# Side-chain changes in a nanobody against a Nocardiopsaceae immunity protein

The starting design was a 126-residue nanobody (VHH) modelled against a contact-dependent growth inhibition system immunity protein from Nocardiopsaceae. All structures and outcomes here were computed, and none has been tested at the bench.

Target sequence: METPEEKYKNLSYLFNCYLHQDWTIEGENLSEVFDSSQALQNLSGGIQREAETLLAEEYDNQFLDDIFFGQWGAGYEPEADGLDDWQHVLKEIVRYCDRYTEVE

Starting nanobody: QVQLVESGGGLVQPGGSLRLSCAASGSTFSYRVSGWYRQAPGKQRELVAHINFKGYTTYADSVKGRFTISRDNAKNTVYLQMNSLKPEDTAVYYCNENAYELSEDENTVTFVYNSWGQGTQVTVSS

Here is the predicted structure of the unmutated complex.
């Protein structure tokens, strides 16, 4: 059975490494964090797929908070972008990754 | 294979202090994220403090202002300084480390390992 870190390795990298407690040093909001990092832009396809997968599990907000904060150490909170909960954050991640998803 | 060895637990009176250490051996990976977790009897394991490879930290609300996580890269050791200890802090404390590798073209994140220490008991009691 895969651990959350293994199953959602791209998402956990985003939250562990960019969306930490002092995340605003990385950007003013979620979109600016992505825009400022070539690595996140390159990983956007994987991040998007994992966000879609996590959304499909339909976990409630407390369960998602236990993952993002409790396991991945996120300092970012949904209200930083005017969002209601983690489900909405995941939806925004999916939408925003469209900007960087490669098209052939 | 990374091994994590914890030390520094013990019995302390309320208001006292302890410093936990987590020494890592065998690691060669640059993108390491370390954390301290605790588990009290009958409760789920919970995050206490987390430090990423850039040195940024995150704390549980219950320990903010009292606990400090830090890392000494030269000794490959992560610390948890625990001040103003309360009976509610009584738990087994576990060290955790996650390692990732980012490919040279930055298109792929590889999960390398998630490793846990054996745990060290902290007891806060009169």
């Amino acid at each position: 059975m895969e651990t959350p870190e293994e199953k959602y390795k791209n998402l956990s990298y985003l939250f562990n490494c960019y969306l930490h407690q002092d995340w605003t040093i990385e950007g003013e909001n979620l979109s600016e964090v992505f825009d400022s990092s070539q690595a996140l832009q390159n990983l956007s396809g994987g991040i998007q797929r994992e966000a879609e997968t996590l959304l499909a599990e339909e976990y409630d907000n407390q369960f998602l908070d236990d993952i993002f904060f409790g396991q991945w150490g996120a300092g970012y909170e949904p209200e930083a972008d005017g969002l209601d909960d983690w489900q909405h954050v995941l939806k925004e991640i999916v939408r925003y990754c469209d900007r960087y998803t490669e098209v052939e | 294979q990374v091994q994590l060895v914890e030390s520094g637990g013990g019995l302390v009176q309320p208001g006292g202090s302890l410093r936990l250490s987590c020494a890592a051996s065998g690691s060669t990976f640059s993108y390491r994220v370390s954390g301290w977790y605790r588990q009290a009897p009958g409760k789920q394991r919970e995050l206490v403090a987390h430090i990423n490879f850039k040195g940024y930290t995150t704390y549980a609300d219950s320990v903010k202002g009292r606990f400090t996580i830090s890392r000494d890269n030269a000794k490959n050791t992560v610390y948890l300084q625990m001040n103003s200890l309360k009976p509610e802090d009584t738990a087994v404390y576990y060290c955790n480390e996650n390692a990732y590798e980012l490919s040279e073209d930055e298109n792929t994140v590889t999960f390398v390992y998630n490793s846990w220490g054996q745990g060290t008991q902290v007891t806060v009691s009169s």

Residues are numbered sequentially along each chain, not by an antibody scheme.

The binder's CDR3 lay over a helical face of the target that included Glu5, Lys9, Tyr13 and Leu43. CDR2 covered the target's Asn16 and Cys17 and the loop beyond them, and formed a salt bridge with its Glu26. The binder's framework residues Tyr37 and Leu47 met a second target loop, around Gly70 and Gln71.

## T108E

Relative to the starting design, T108E did not alter the predicted association with the target, and it was not kept. The binder's Thr108, in CDR3, had only grazed the target's Leu43, whereas glutamate formed a salt bridge with the target's Lys9. An exposed ion pair may gain little over leaving both charges in water.

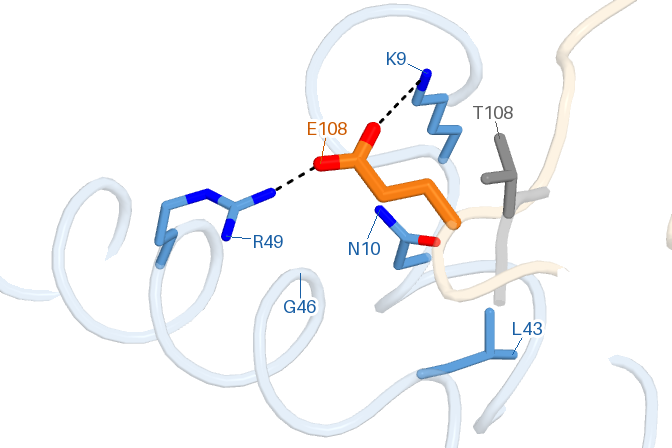
T108E beside the target's Lys9, Asn10, Leu43 and Arg49, with the old side chain in gray, the new one in orange and target residues in blue. These views use one predicted model apiece and draw its polar contacts as dashes; the text follows the consensus of the predictions, so the two can differ.

## E106G

The E106G mutant's computed affinity seemed the same as the starting design's, so it too was set aside. The binder's Glu106 had rested against the target's Ala39, while glycine only brushed Asn42 and Leu43. Nearby in CDR3, Thr108 and the backbone of Val109 gained hydrogen bonds to the target's Asn10. Either the glutamate contributed little or the new bonds offset its loss.

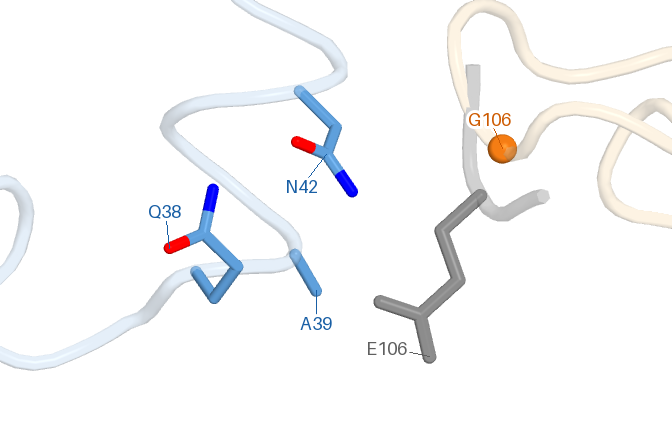
E106G with the target's Gln38, Ala39 and Asn42.

## Y31H/N107D/T108E

With Y31H/N107D/T108E, predicted binding improved over the starting design, and this mutant became the best design so far. In CDR1, His31 packed against the target's Tyr13, which Tyr31 had hardly reached, and the binder's Tyr100 also settled onto that ring. In CDR3, Asp107 gave up the asparagine's packing on the target's Asn42, and Glu108 merely skimmed the target's Leu43.

Better coverage of Tyr13 was a plausible source of the gain. T108E alone had made no difference, but the three contributions could not be separated.

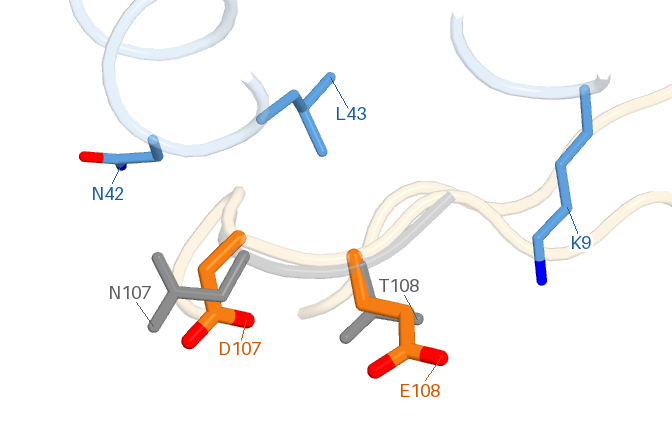
N107D and T108E with the target's Lys9, Asn42 and Leu43.

## E108D

E108D was predicted to make the binder more potent than the best design so far, and it was carried forward. Where Glu108 had made only a glancing contact, Asp108 hydrogen-bonded to the target's Asn10 and formed a salt bridge with its Arg49. The binder's His31 also gained a hydrogen bond to the target's Tyr13. As the charge was unchanged, the benefit probably came from where the shorter side chain placed its carboxylate in this pose.

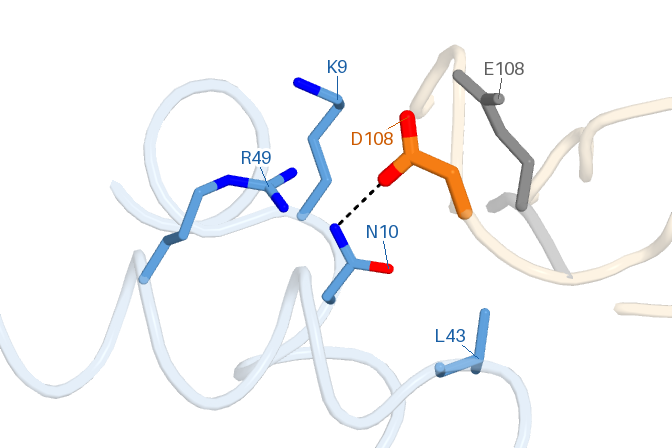
E108D with the target's Lys9, Asn10, Leu43 and Arg49.

## T58S

Judging by the prediction, T58S probably bound worse than the best design so far, and threonine stayed. In CDR2, Thr58 had packed against the target's Gln21 and Gly73 and hydrogen-bonded to their backbones. Serine retained only the packing on Gln21, and the binder's Asn52 came away from the target's Cys17. Both side chains carry a hydroxyl, so threonine's methyl may have helped to fill the space and orient that group.

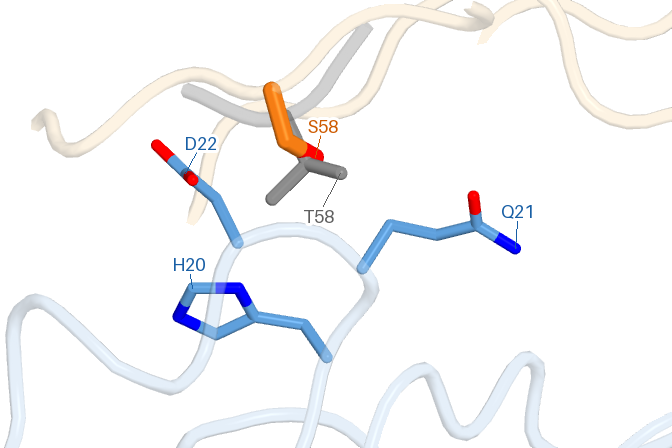
T58S with the target's His20, Gln21 and Asp22, the old binder laid onto the new pose.

## F53I

Predicted binding went down with F53I, and the best design so far was retained. This CDR2 position packed against the target's Tyr13 and Cys17 with either side chain. The visible losses lay further along the binder, where Thr58 stopped packing on the target's Gln21 and Tyr59 lost its backbone hydrogen bond to it. A branched side chain may have seated CDR2 less well than a flat ring, though the local contacts did not show why.

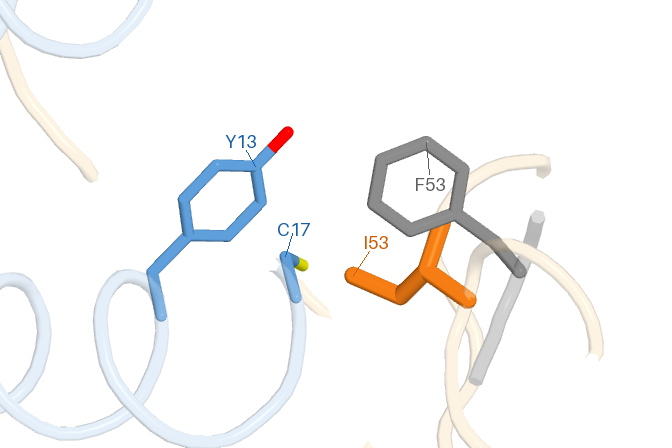
F53I with the target's Tyr13 and Cys17.

## V33T/K54F/D108E

V33T/K54F/D108E strengthened the modelled association and took over as the best design so far. In CDR1, Val33 had packed on the target's Asn16, whereas the hydroxyl of Thr33 hydrogen-bonded to its Glu5. In CDR2, position 54 traded a salt bridge with the target's Glu26 for aromatic packing against its Cys17 and His20. Glu108 kept the aspartate's links to the target's Asn10 and Arg49, so either acid could reach them.

The pose shifted. The binder's Tyr37 now packed on the target's Thr3 and hydrogen-bonded to the side chain of Gln71 instead of its backbone. The binder's Leu47 gained packing on the target's Gly70, while His31 left the target's Tyr13. No single change could be credited from this mutant.

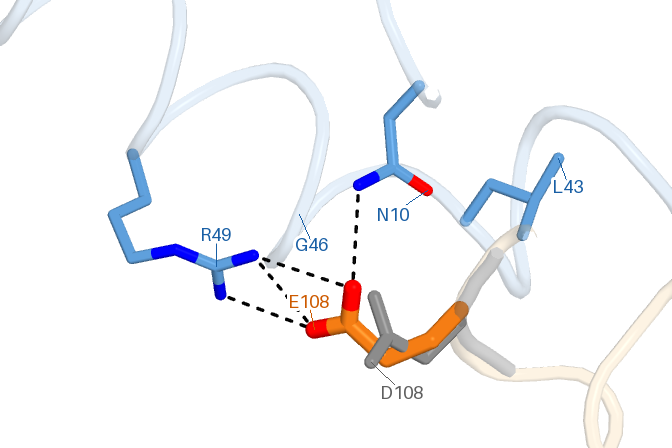
D108E with the target's Asn10, Leu43, Gly46 and Arg49.

## F53P

The F53P mutant's predicted affinity appeared far lower than that of the best design so far, and it was dropped. The binder's Phe53 had spanned the target's Tyr13, Asn16 and Cys17, but proline reached only Cys17. The binder's Thr33 switched from the target's Glu5 to Asn16, and Tyr37 lost its hold on Thr3 and Gln71. The return of His31 to the target's Tyr13 did not compensate. Proline offers less surface and constrains the backbone, and either could have mattered.

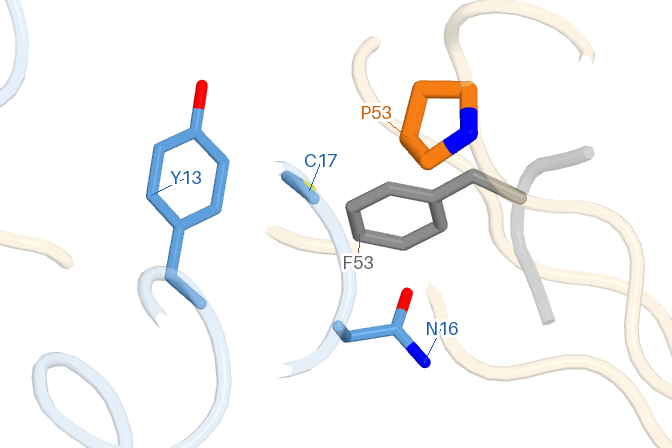
F53P with the target's Tyr13, Asn16 and Cys17.

## F54W/Y56I/N98Q

For F54W/Y56I/N98Q, computed binding deteriorated sharply, leaving the best design so far in place. The binder's Trp54 abandoned the target's Cys17 and His20 and lay loosely by Tyr18 and Glu26. Its CDR2 neighbour Tyr56 had packed on the target's His20 and Gln21 and hydrogen-bonded to Asp22, whereas Ile56, with no hydroxyl, packed on Ile25 instead. In CDR3, Gln98 hydrogen-bonded to the target's Asn16 and the backbone of Gln71, where Asn98 had scarcely made contact.

The pose moved, and the binder's Thr33 and Tyr37 lost the partners they had held. The new bonds evidently did not cover these losses, although the blame could not be assigned to one change.

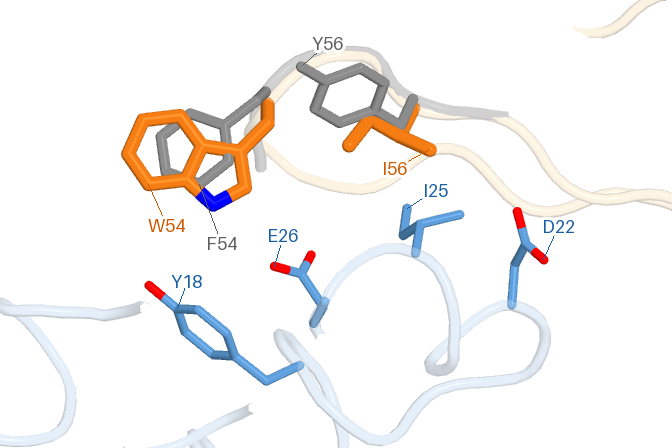
Y56I and F54W with the target's Tyr18, Asp22, Ile25 and Glu26, the old binder laid onto the new pose.

## T33S/F53W/Y100V

T33S/F53W/Y100V was expected to leave the binder much less potent than the best design so far, and it was not adopted. The binder's Ser33 lost the hydrogen bond to the target's Glu5, while Trp53 covered the same target residues as phenylalanine. In CDR3, Tyr100 had hydrogen-bonded to the target's Glu5 and Ser12 and packed against Glu5 and Tyr13. Valine kept only the Tyr13 contact.

The binder's Asn98 picked up a bond to Glu5, but framework contacts made by Tyr37, Leu47 and Trp116 were lost. A poorer grip on Glu5 was one likely cause, with the three changes again confounded.

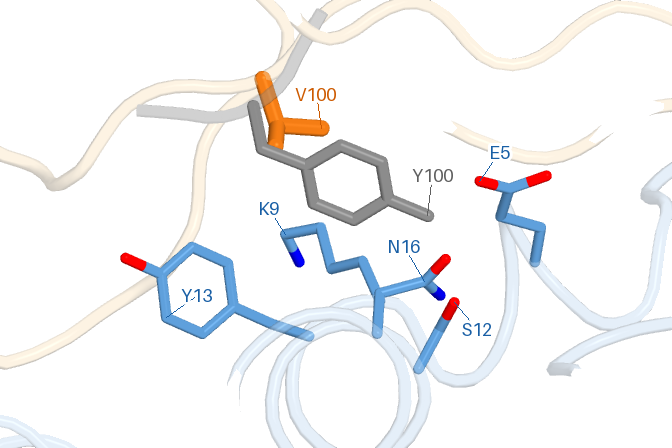
Y100V with the target's Glu5, Lys9, Ser12, Tyr13 and Asn16.

## Y100I

In the prediction, Y100I probably bound far worse than the best design so far, so tyrosine remained. Like valine, isoleucine packed on the target's Tyr13 but could not hydrogen-bond to Glu5 or Ser12. The binder's Leu47 and His50 also lost contacts with the target's Gly70 and Gln71, respectively. This single change suggested that a hydrophobic side chain was not enough at position 100, and that tyrosine's reach and hydroxyl were valuable.

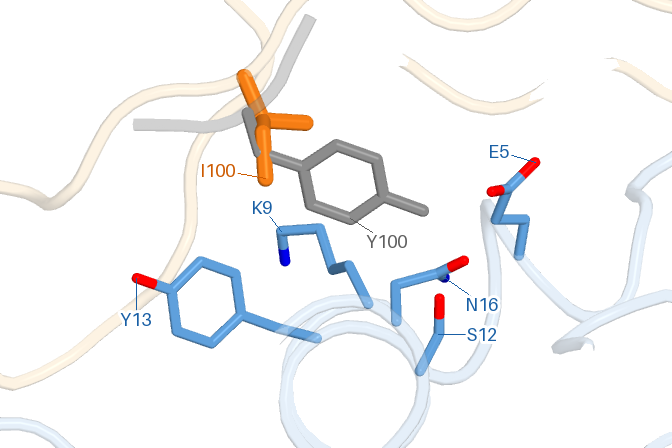
Y100I with the target's Glu5, Lys9, Ser12, Tyr13 and Asn16.

## N52H

Modelled binding fell steeply with N52H, and the best design so far stood. In CDR2, Asn52 had only lightly touched the target's Asn16 and His20. Histidine packed against His20, but the pose shifted: the binder's Phe54 and Tyr56 picked up the target's Tyr18 and Ile25, Thr33 left Glu5, and Tyr37 left Thr3 and Gln71. The larger ring may have had no room in the previous arrangement, so a lightly engaged position was not necessarily free to grow.

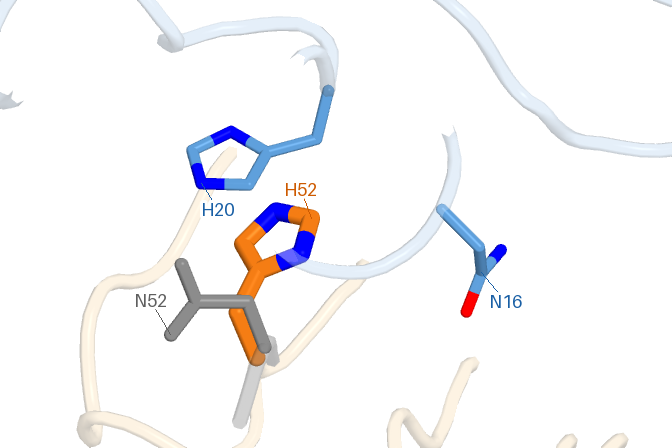
N52H with the target's Asn16 and His20, the old binder laid onto the new pose.

## F54Y/D107N/T110Q

F54Y/D107N/T110Q left the predicted association about where it was, and did not replace the best design so far. The binder's Tyr54 packed on the target's Cys17 and His20 just as phenylalanine had. In CDR3, positions 107 and 110 stayed at the fringe, the former near the target's Asn42, Leu43 and Gly46 and the latter near its Lys9. Unless opposing effects cancelled, the ring tolerated a hydroxyl and the charge at 107 mattered little.

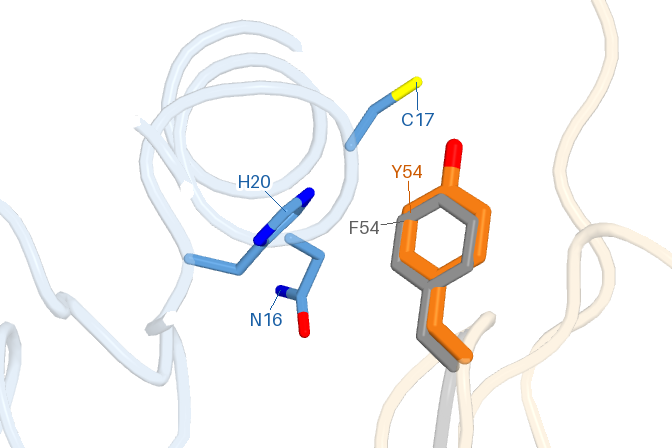
F54Y with the target's Asn16, Cys17 and His20.

## H50N

The H50N mutant seemed to have a much lower computed affinity than the best design so far, and it was discarded. At the start of CDR2, His50 had hydrogen-bonded to the target's Glu5 and the backbone of Gln71, while also packing against Gln71. Asparagine made only faint contacts. The binder's Thr33 lost its bond to Glu5 too, and Trp116 stopped packing on the target's Glu6. The shorter amide apparently could not bridge the helix and loop as the imidazole had.

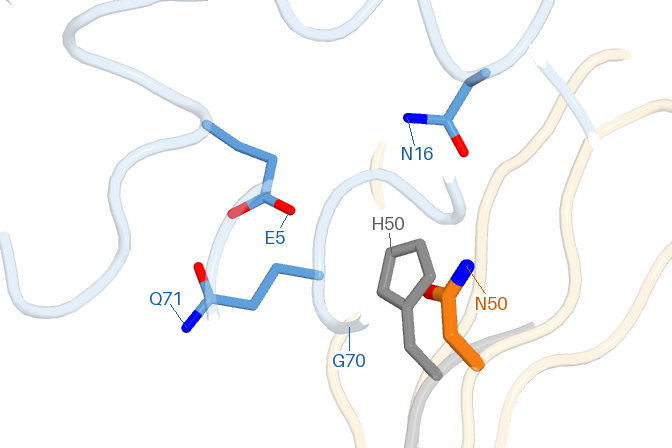
H50N with the target's Glu5, Asn16, Gly70 and Gln71.

## F54K/D107N/E108D

With F54K/D107N/E108D, predicted binding deteriorated markedly against the best design so far, and the changes were not kept. The binder's Lys54 returned to the target's Glu26, giving up Cys17 and His20. Asn107 remained peripheral, and Asp108 held the target's Asn10 and Arg49. The pose shifted, with the binder's His31 back on the target's Tyr13, Thr33 on Asn16 instead of Glu5, and Tyr37 off Thr3 and Gln71.

Asn107 and Asp108 had each been tolerated in other mutants, which made the loss of the ring at 54 the likeliest cause, though it was not isolated here.

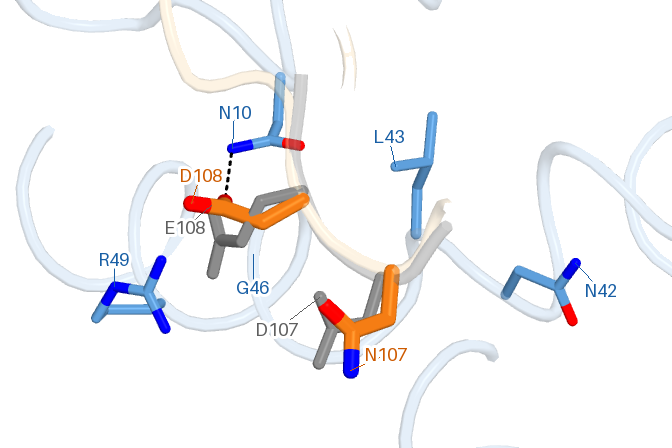
E108D and D107N with the target's Asn10, Asn42, Leu43, Gly46 and Arg49.

## F54L

F54L was predicted to render the binder far less potent than the best design so far, and phenylalanine stayed. Leucine made no lasting contact with the target, and the pose shifted again. The binder's Thr33 moved from the target's Glu5 to Asn16, while Tyr37 left Thr3 and reverted to the backbone of Gln71.

This mutant isolated position 54. Phenylalanine and tyrosine had held the target's Cys17 and His20, whereas leucine, lysine and tryptophan had not. The patch therefore seemed to suit a six-membered aromatic ring, with hydrophobicity or bulk alone being insufficient.

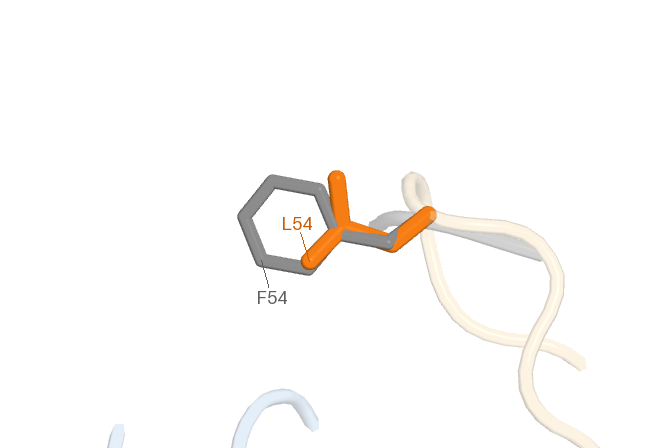
F54L, with the old binder laid onto the new pose and no target residue close enough to be drawn.

## T58Q/Y100N/E106K

By the prediction, T58Q/Y100N/E106K probably bound much worse than the best design so far, and it was not taken up. The binder's Thr58 had packed on the target's Phe69 and Gly70 and hydrogen-bonded to the Gly70 backbone. Glutamine packed on Phe69 and Gly73 without that bond. The binder's Asn100 had no steady partner, and Lys106 was as peripheral as glutamate had been.

Thr33 and Tyr37 of the binder again lost their partners. Given the result for Y100I, removing Tyr100 may have been enough to explain the drop, but the other changes could have contributed.

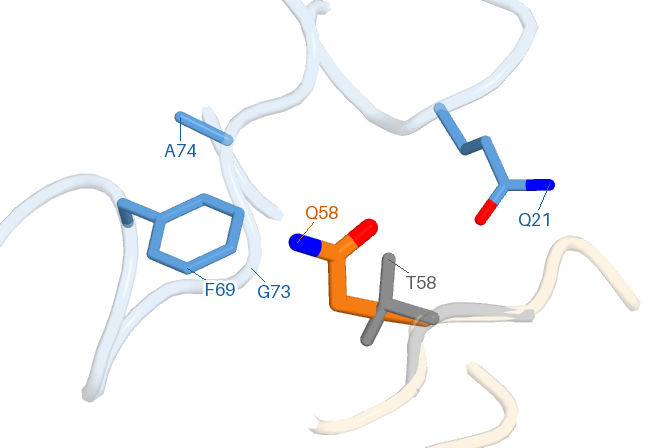
T58Q with the target's Gln21, Phe69, Gly73 and Ala74, the old binder laid onto the new pose.

## The resulting design

The best design overall was the V33T/K54F/D108E mutant, which differed from the start by Y31H/V33T/K54F/N107D/T108E. It was predicted to bind far better than the starting design, and its interface was modelled with confidence.

Final nanobody: QVQLVESGGGLVQPGGSLRLSCAASGSTFSHRTSGWYRQAPGKQRELVAHINFFGYTTYADSVKGRFTISRDNAKNTVYLQMNSLKPEDTAVYYCNENAYELSEDEDEVTFVYNSWGQGTQVTVSS

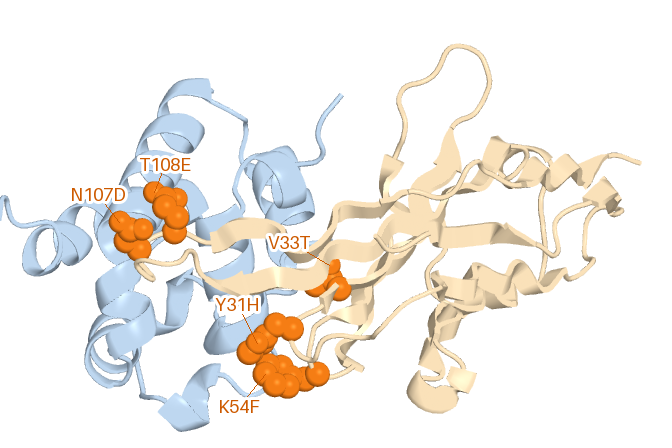
The final complex, with the target in pale blue, the binder in pale orange and the side chains that differ from the start as orange spheres.

## What this target asks of a binder

The predictions favored surrounding the target's Glu5 with hydrogen-bond donors, here the binder's Thr33, His50 and Tyr100. His50 also reached the target's Gln71, and Tyr100 its Ser12 and Tyr13. In CDR2 they favored phenylalanine at 53 over the target's Tyr13, Asn16 and Cys17, phenylalanine or tyrosine at 54 against Cys17 and His20, a compact residue at 52 and threonine at 58. The binder's Tyr56, beside the target's His20, Gln21 and Asp22, belonged to this arrangement but was never changed alone.

An acid at binder position 108 suited the target's Asn10 and Arg49, with the better length perhaps depending on the pose. Binder positions 106, 107 and 110 appeared tolerant. The binder's Leu102, Val109 and Phe111 supplied hydrophobic packing on the helices, and the framework's Tyr37, Arg45, Leu47 and Trp116 held the target's N-terminal region and Gln71 loop, but none of these was varied.

The predictions argued against aliphatic side chains at 53, 54 or 100, against shrinking His50 or enlarging Asn52, and against trading the ring at 54 for a salt bridge. A new local contact was a poor guide by itself, because many of the steepest predicted losses gained one while Thr33 slipped off the target's Glu5 and Tyr37 let go of its Thr3 and Gln71.